Engineer: The target is a bacterial guanine deaminase, which converts guanine to xanthine, and the binder is a nanobody.

Target sequence: MCKNHAIIDQRMSEVVEFSKEHVNAGGIPFTAFVVNDKGEILGRGVNRVLENNDPTAHAEVEAIRDACKNTNKPHLRGMTLIASGEPCAMCYLNALYSGIGKVLFAADANEAAVHGFDYRSTYSMLADFPTRWPILINKHETKGALEPFKILLEKRTLG

Starting nanobody: QVQLVESGGGLVRPGGSLRLSCAASGSNLRFYTMGWYRQAPGKQRELVARITSLGETVYADSVKGRFTISRDNAKNAVYLQMNSLKPEDTAVYYCNAIDTFNTAIEYWGQGTQVTVSS

Folding the sequences together gives this model.
Amino acid sequence: MCKNHAIIDQRMSEVVEFSKEHVNAGGIPFTAFVVNDKGEILGRGVNRVLENNDPTAHAEVEAIRDACKNTNKPHLRGMTLIASGEPCAMCYLNALYSGIGKVLFAADANEAAVHGFDYRSTYSMLADFPTRWPILINKHETKGALEPFKILLEKRTLG
Amino acid sequence: QVQLVESGGGLVRPGGSLRLSCAASGSNLRFYTMGWYRQAPGKQRELVARITSLGETVYADSVKGRFTISRDNAKNAVYLQMNSLKPEDTAVYYCNAIDTFNTAIEYWGQGTQVTVSS
């Protein structure tokens, strides 16, 4: 118990220091770690959206990808995401999809917003059904659309 | 591509008023945090006022009570009403937009000159 709190406090300080280093190198103040139940860092991330031309390359997404690569698993069941700034809705969803059991952040979304980084509207927007998002979404009737699904089902039943 | 064009700058006497406008093209401003920054000669650019996509505002201490930022999403524009102008408000004023979905993405206007002089 006490040792877990001390290591988490240390990791929180480190992610904030990492964020400062990233800003000094020209980035924005978003960094993240994925840690296991012993507090060991399995993955690290910084915001790389502009560098990679990847609109999903938020610090949390990068840390989760790094941790999955380093553990050679497509999930992070029960692990903890540690972030310098509170995850936006996309990053929260990514943590959920990966099986992250706990998310800790140093600066919350309201504090980030006061400093010019306001992503709070993403929470309510992504809570709605996709048909209500500002994206034109349609099913396009396509001959044979179910064939790939049937092929996979057939492979699984022949075994 | 978002393009921001400022207007409404000019020469005004101390105590006077000006209203700056920032018109946007290429995207809908409802999805942006909008701001006004200013830069006097030889000084760093500084925040004047910010308005979120939800209408929440933040002001620099030096302008509180004198300046008001507002947005009109239907007109795709943001405004800065500047009252009780002082010589120290003399600067180039820039409109800024920061994407709500990805706050690493931002756009700047070319600026409009405000000069407060006797």
């Amino acid at each position: 118990m006490c040792k877990n709190h001390a290591i988490i406090d240390q990791r929180m300080s480190e992610v904030v220091e990492f964020s400062k280093e990233h800003v000094n190198a020209g980035g924005i103040p978003f960094t993240a770690f994925v840690v296991n139940d012993k507090g060991e860092i399995l993955g690290r991330g910084v915001n790389r959206v502009l560098e990679n031309n990847d609109p999903t390359a938020h610090a949390e997404v990068e840390a989760i990808r790094d941790a999955c690569k380093n553990t050679n698993k497509p999930h992070l069941r029960g692990m903890t995401l540690i972030a310098s700034g509170e995850p936006c809705a996309m990053c929260y969803l990514n943590a959920l999809y990966s099986g992250i059991g706990k998310v800790l952040f140093a600066a919350d979304a309201n504090e980030a917003a006061v400093h010019g980084f306001d992503y709070r509207s993403t929470y309510s927007m992504l809570a709605d059904f996709p048909t209500r998002w500002p994206i034109l979404i349609n099913k396009h009737e396509t001959k044979g659309a179910l064939e790939p699904f049937k092929i996979l089902l057939e492979k699984r039943t022949l075994g | 591509q978002v393009q921001l064009v400022e207007s409404g700058g000019g020469l005004v006497r101390p105590g006077g008023s000006l209203r700056l406008s920032c018109a946007a093209s290429g995207s809908n401003l409802r999805f942006y945090t909008m701001g006004w920054y200013r830069q006097a000669p030889g000084k760093q650019r500084e925040l004047v006022a910010r308005i979120t996509s939800l209408g929440e505002t933040v002001y620099a201490d030096s302008v509180k009570g004198r300046f008001t930022i507002s947005r009109d999403n239907a007109k795709n524009a943001v405004y800065l009403q500047m009252n009780s102008l002082k010589p120290e408000d003399t600067a180039v004023y820039y409109c800024n937009a920061i994407d709500t979905f990805n706050t690493a993405i931002e756009y700047w206007g070319q600026g409009t000159q405000v000069t407060v002089s006797s």

Where is the site?

Analyst: It spans helices and loops, mainly the target's stretch from A113 to L126, along with V49, L50, P55 and H58. Numbering runs sequentially along each chain, without an antibody scheme. All structures and effects here are computed by a model, not measured.

Engineer: Each candidate edits the binder and is compared with the baseline, the best design so far. What does E56W in CDR2 do?

Analyst: It is predicted to weaken binding greatly. E56 forms a salt bridge with the target's R120, despite lying near the like-charged D118. Neutral tryptophan cannot keep that bridge, and the model finds no reliable placement for the binder.

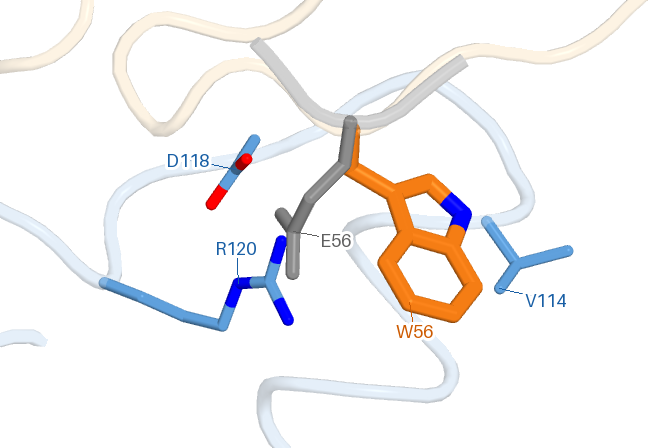
E56W beside target V114, D118 and R120, with the old side chain gray, the new one orange and target residues blue. These views use one predicted model apiece and draw its polar contacts as dashes; some don't hold up in repeat predictions, and the text doesn't count them.

Engineer: And I98N, in CDR3?

Analyst: Predicted binding is essentially unchanged. Isoleucine only grazes the target's G116, and asparagine grazes G116 and F117, so little is gained or lost. The baseline stays.

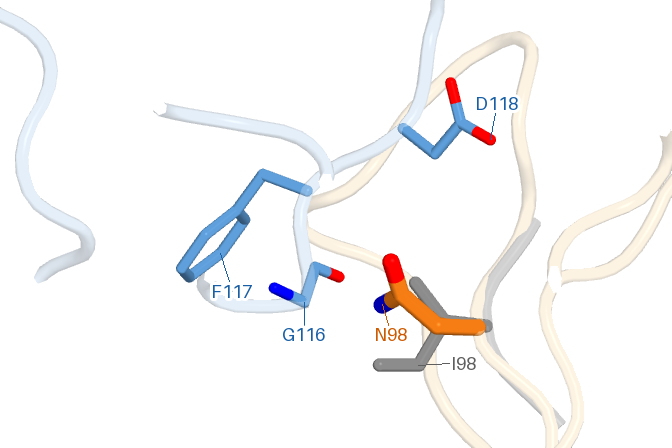
I98N with target G116, F117 and D118.

Engineer: What about F101V, in the same loop?

Analyst: It scores far below the baseline. The phenylalanine ring rests against the target's T122 and M125. Valine is probably too short to cover that patch, and the docking becomes uncertain.

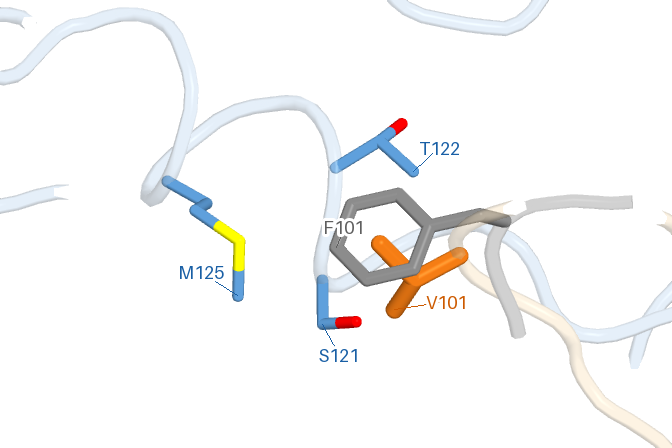
F101V laid onto the baseline pose, with target S121, T122 and M125.

Engineer: How does T52H in CDR2 fare?

Analyst: Predicted binding is sharply reduced. Threonine sits against the target's D118, where a ring may not fit, though no dependable pose emerges to check that.

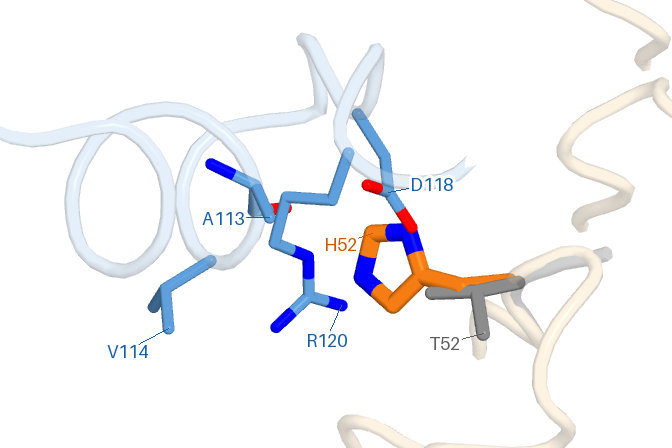
T52H laid onto the baseline pose, with target A113, V114, D118 and R120.

Engineer: What does F101H give?

Analyst: It is predicted to bind much more weakly, with no settled pose. Histidine keeps a ring, but a smaller, more polar one, presumably a poorer partner for the target's T122 and M125.

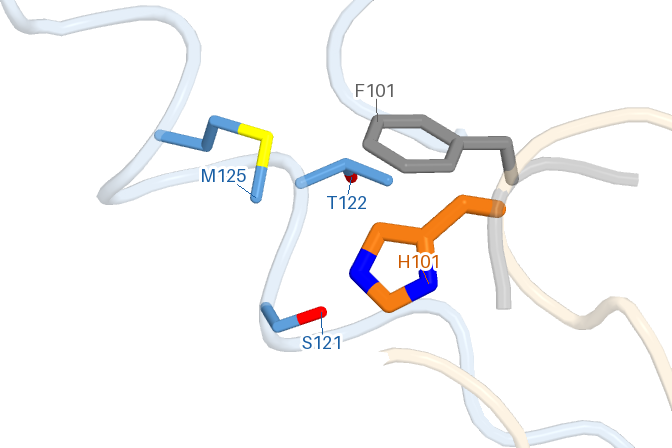
F101H laid onto the baseline pose, with target S121, T122 and M125.

Engineer: And S53G, in CDR2?

Analyst: It scores plainly below the baseline, and its placement is uncertain. Serine only brushes the target's S121, which hardly explains the drop. Glycine may loosen the loop.

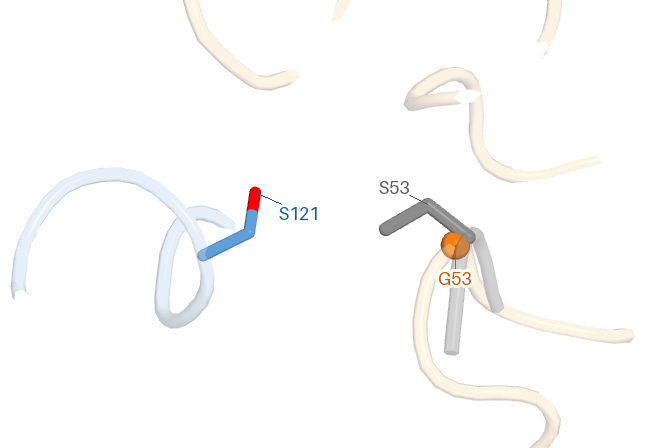
S53G laid onto the baseline pose, with target S121.

Engineer: What happens with T52Q?

Analyst: Predicted binding falls steeply. Glutamine is longer and more flexible than the threonine lying against the target's D118, and the model cannot place this candidate with confidence.

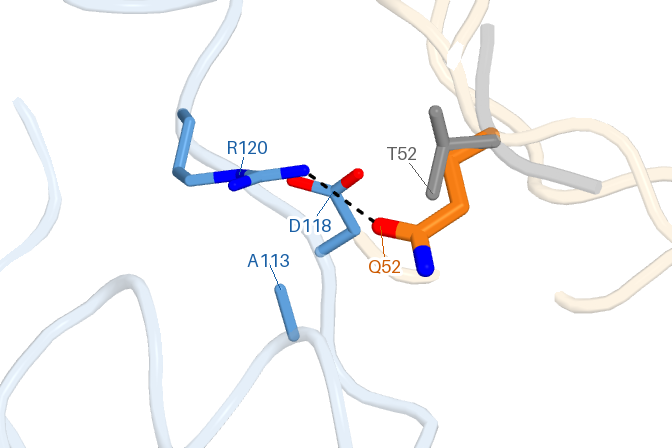
T52Q with target A113, D118 and R120.

Engineer: How about F101Y?

Analyst: It is predicted to weaken binding greatly, leaving the pose in doubt. Tyrosine adds just a hydroxyl to the ring that meets the target's T122 and M125. With valine and histidine, this suggests a patch selective for both shape and nonpolar character.

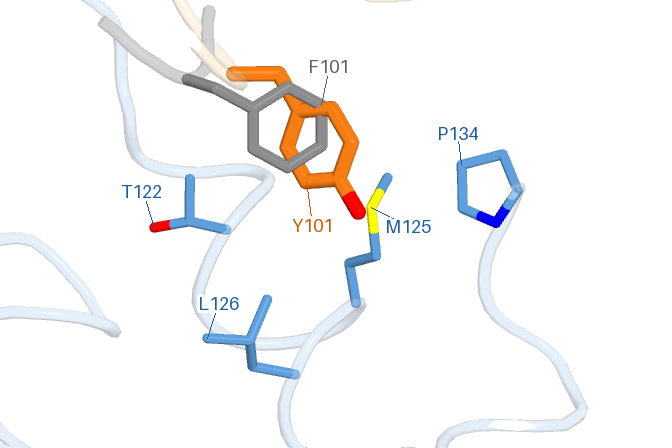
F101Y laid onto the baseline pose, with target T122, M125, L126 and P134.

Engineer: And T52N?

Analyst: It scores far below the baseline, again without a trustworthy pose. Asparagine is close to threonine in size, so shape may matter more than bulk beside the target's D118.

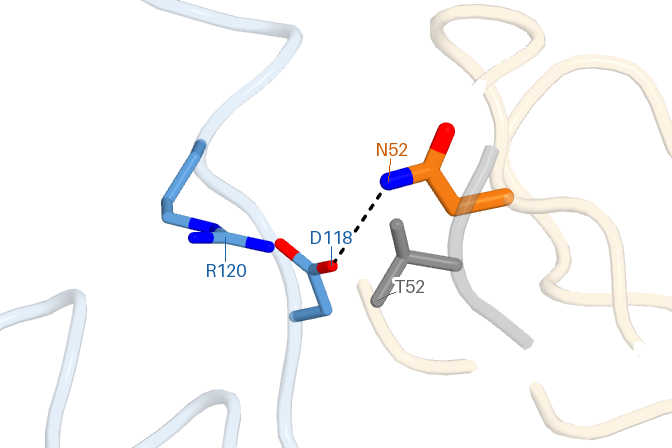
T52N with target D118 and R120.

Engineer: What does T100Y in CDR3 do?

Analyst: It is predicted to strengthen binding and becomes the baseline. Threonine only skims the target's D118, Y119, S121 and T122, whereas tyrosine reaches M125, and methionine generally pairs well with aromatic rings. The binder's F31, in CDR1, also gains contact with target S121, and I98 settles against G116, while T52 eases away from D118.

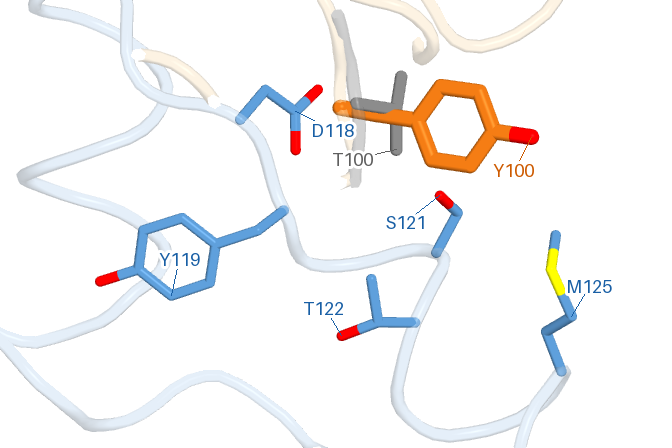
T100Y with target D118, Y119, S121, T122 and M125.

Engineer: What about R50Y, in CDR2?

Analyst: Predicted binding is improved, so it is carried forward alongside Y100. In the baseline, arginine lies against the target's G116. Tyrosine spreads over V114, H115 and G116 and hydrogen-bonds to the V114 backbone, so a flat ring with a polar tip seems to suit this stretch. The binder's F101 gains a backbone hydrogen bond to target H58, though I98 loses its close fit with G116.

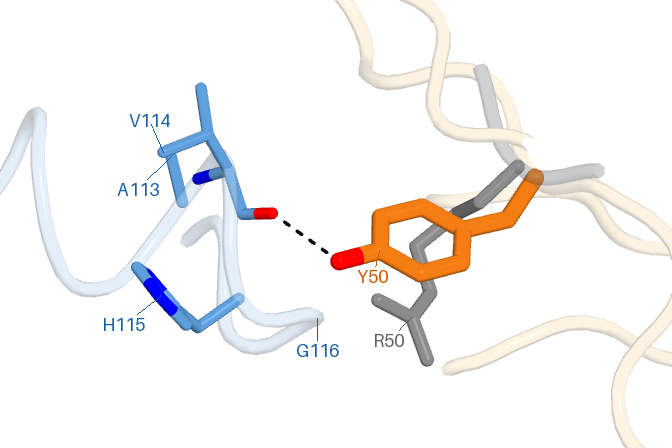
R50Y with target A113, V114, H115 and G116.

Engineer: How does Y100N compare?

Analyst: It is predicted to bind much more weakly. Asparagine contacts the target's D118 instead of M125. The binder's F31 loses S121 and M125, F101 loses its bond to H58, and E56 nears the like-charged D118. New contacts from the binder's T33 and Y50 apparently cannot compensate.

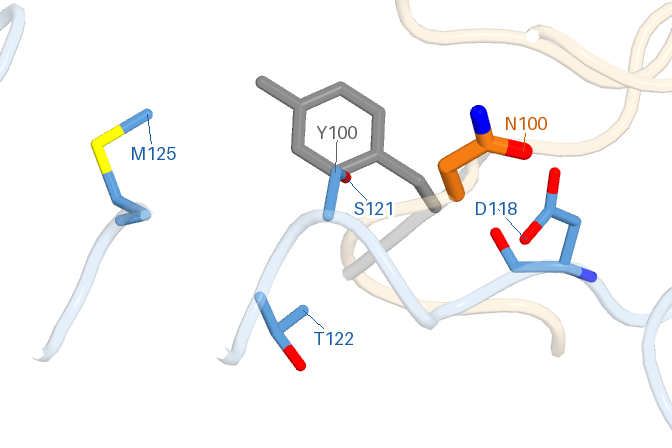
Y100N with target D118, S121, T122 and M125.

Engineer: And Y100V?

Analyst: Predicted binding is greatly reduced. Valine also trades the target's M125 for D118, so being nonpolar seems insufficient without reach. The binder's F31 exchanges target S121 for P134, and E56 loses contact with V114, although Y50 gains hydrogen bonds to the target backbone.

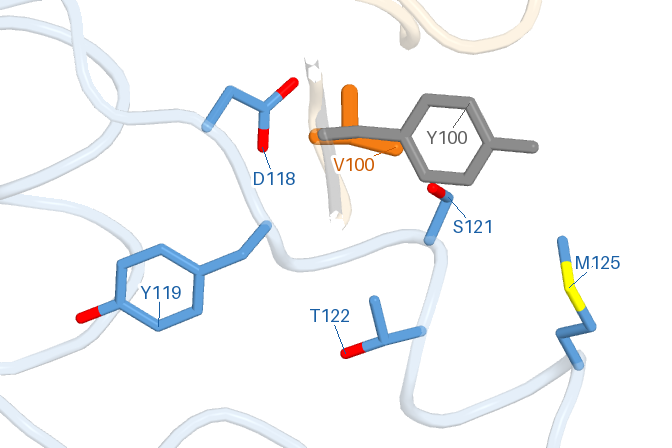
Y100V with target D118, Y119, S121, T122 and M125.

Engineer: What does L54Y in CDR2 do?

Analyst: It scores about level with the baseline and is not kept. Leucine and tyrosine both lean on the target's R120, and the ring finds no new partner.

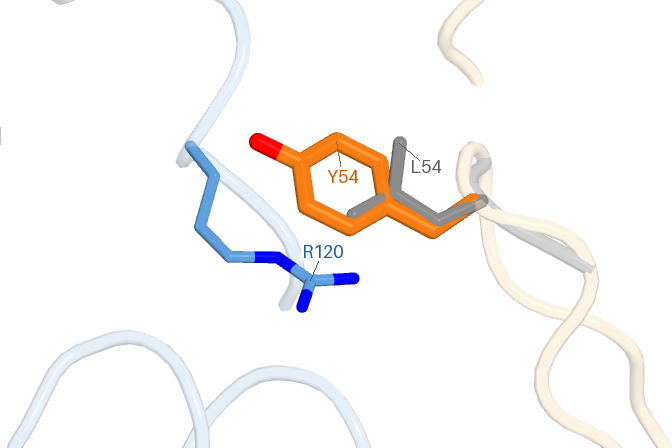
L54Y with target R120.

Engineer: What about Y100T?

Analyst: Restoring the starting threonine is predicted to weaken binding greatly. It too meets the target's D118 rather than M125, and the binder's F31 loses S121, while Y50 adds a bond to the H115 backbone. All three short replacements miss M125, which supports the value of tyrosine's reach.

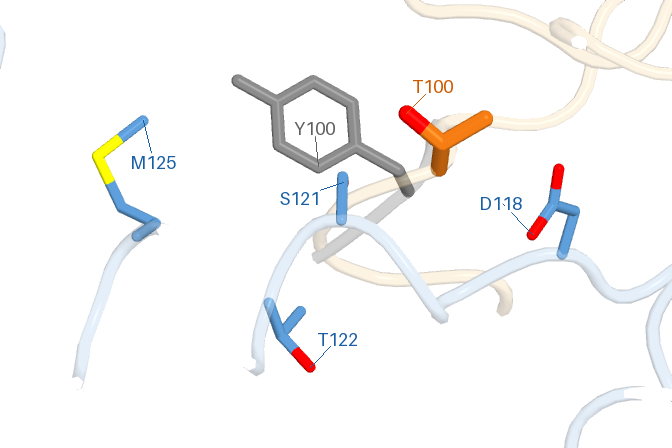
Y100T with target D118, S121, T122 and M125.

Engineer: How does E56W fare on the current baseline?

Analyst: It scores far below it, with no reliable docking. Glutamate here touches the target's V114 as well as pairing with R120. The same result in both backgrounds points to the salt bridge, though tryptophan's bulk could also be responsible.

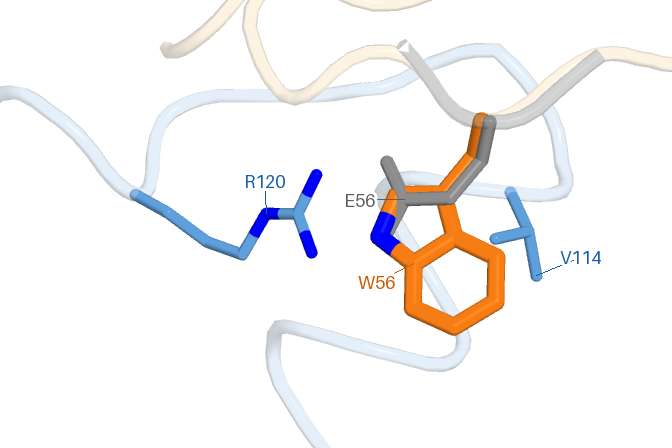
E56W laid onto the baseline pose, with target V114 and R120.

Engineer: And T52S?

Analyst: Predicted binding is sharply reduced. Threonine now only brushes the target's A113, V114, D118 and R120. Serine sits against D118 and hydrogen-bonds to it, and the binder's Y50 gains bonds to the target backbone, while E56 loses V114. These contacts don't explain the drop. Since smaller and larger replacements all score lower, threonine's branched shape may support the loop.

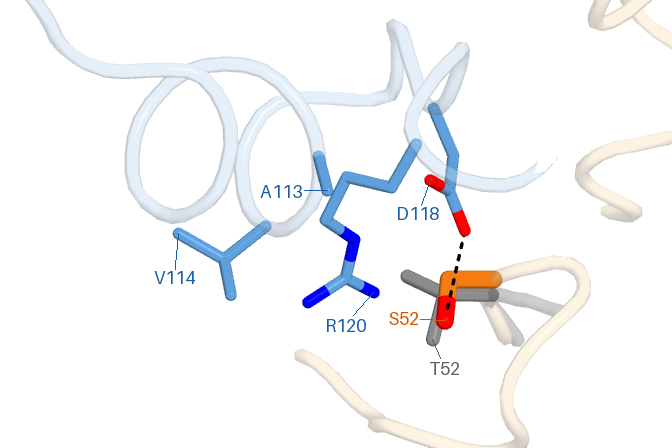
T52S with target A113, V114, D118 and R120.

Engineer: What does I98R give?

Analyst: It is predicted to bind more tightly and becomes the baseline. Where isoleucine just grazes the target's G116, arginine hydrogen-bonds to that residue's backbone and lies along F117. Its length and donor-rich tip probably supply what asparagine could not. The binder's T103 also gains contact with target Y119.

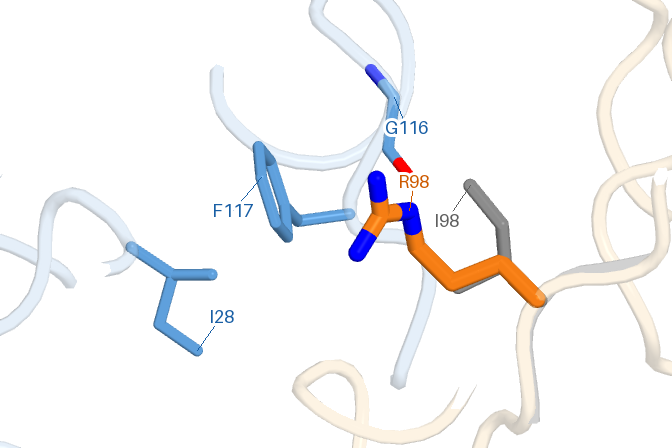
I98R with target I28, G116 and F117.

Engineer: Which design is best overall?

Analyst: The one carrying R50Y/I98R/T100Y. It scores far above the start, and its predicted interface is confident.

Final nanobody: QVQLVESGGGLVRPGGSLRLSCAASGSNLRFYTMGWYRQAPGKQRELVAYITSLGETVYADSVKGRFTISRDNAKNAVYLQMNSLKPEDTAVYYCNARDYFNTAIEYWGQGTQVTVSS

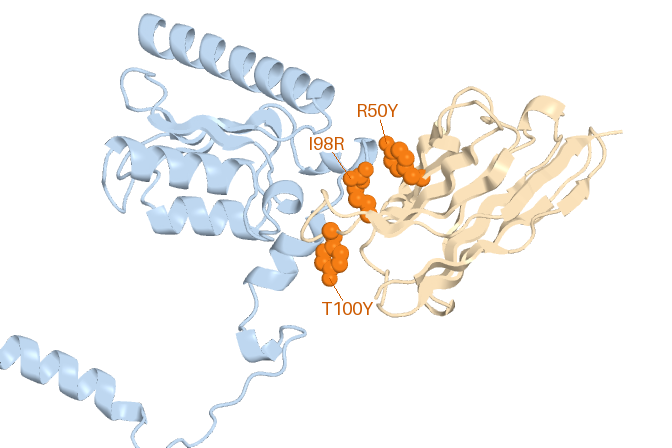
The whole final complex, with the target pale blue, the binder pale orange and side chains that differ from the start as orange spheres.

Engineer: So what does this target want from a binder?

Analyst: The predictions favor aromatic cover for the target's M125, supplied by the binder's F31, Y100 and F101, with phenylalanine specifically at 101. Along the target's V114 to F117, they favor long side chains that combine packing with hydrogen bonds to the backbone, as the binder's Y50 and R98 do. The target's R120 appears to want an acidic partner, E56, and accepts either leucine or tyrosine at binder position 54.

In the final model, the binder's S53 also hydrogen-bonds to target D118, and N102 to P55 and H58, while T103, A104 and I105 rest against F117, Y119, L50 and V49. Positions 102 to 105 are untested by edits.

The predictions argue against short side chains at binder position 100, a smaller or more polar one at 101, tryptophan at 56, glycine at 53 and replacing T52. They also caution against judging an edit by added hydrogen bonds alone, since several candidates gain them and still score far lower.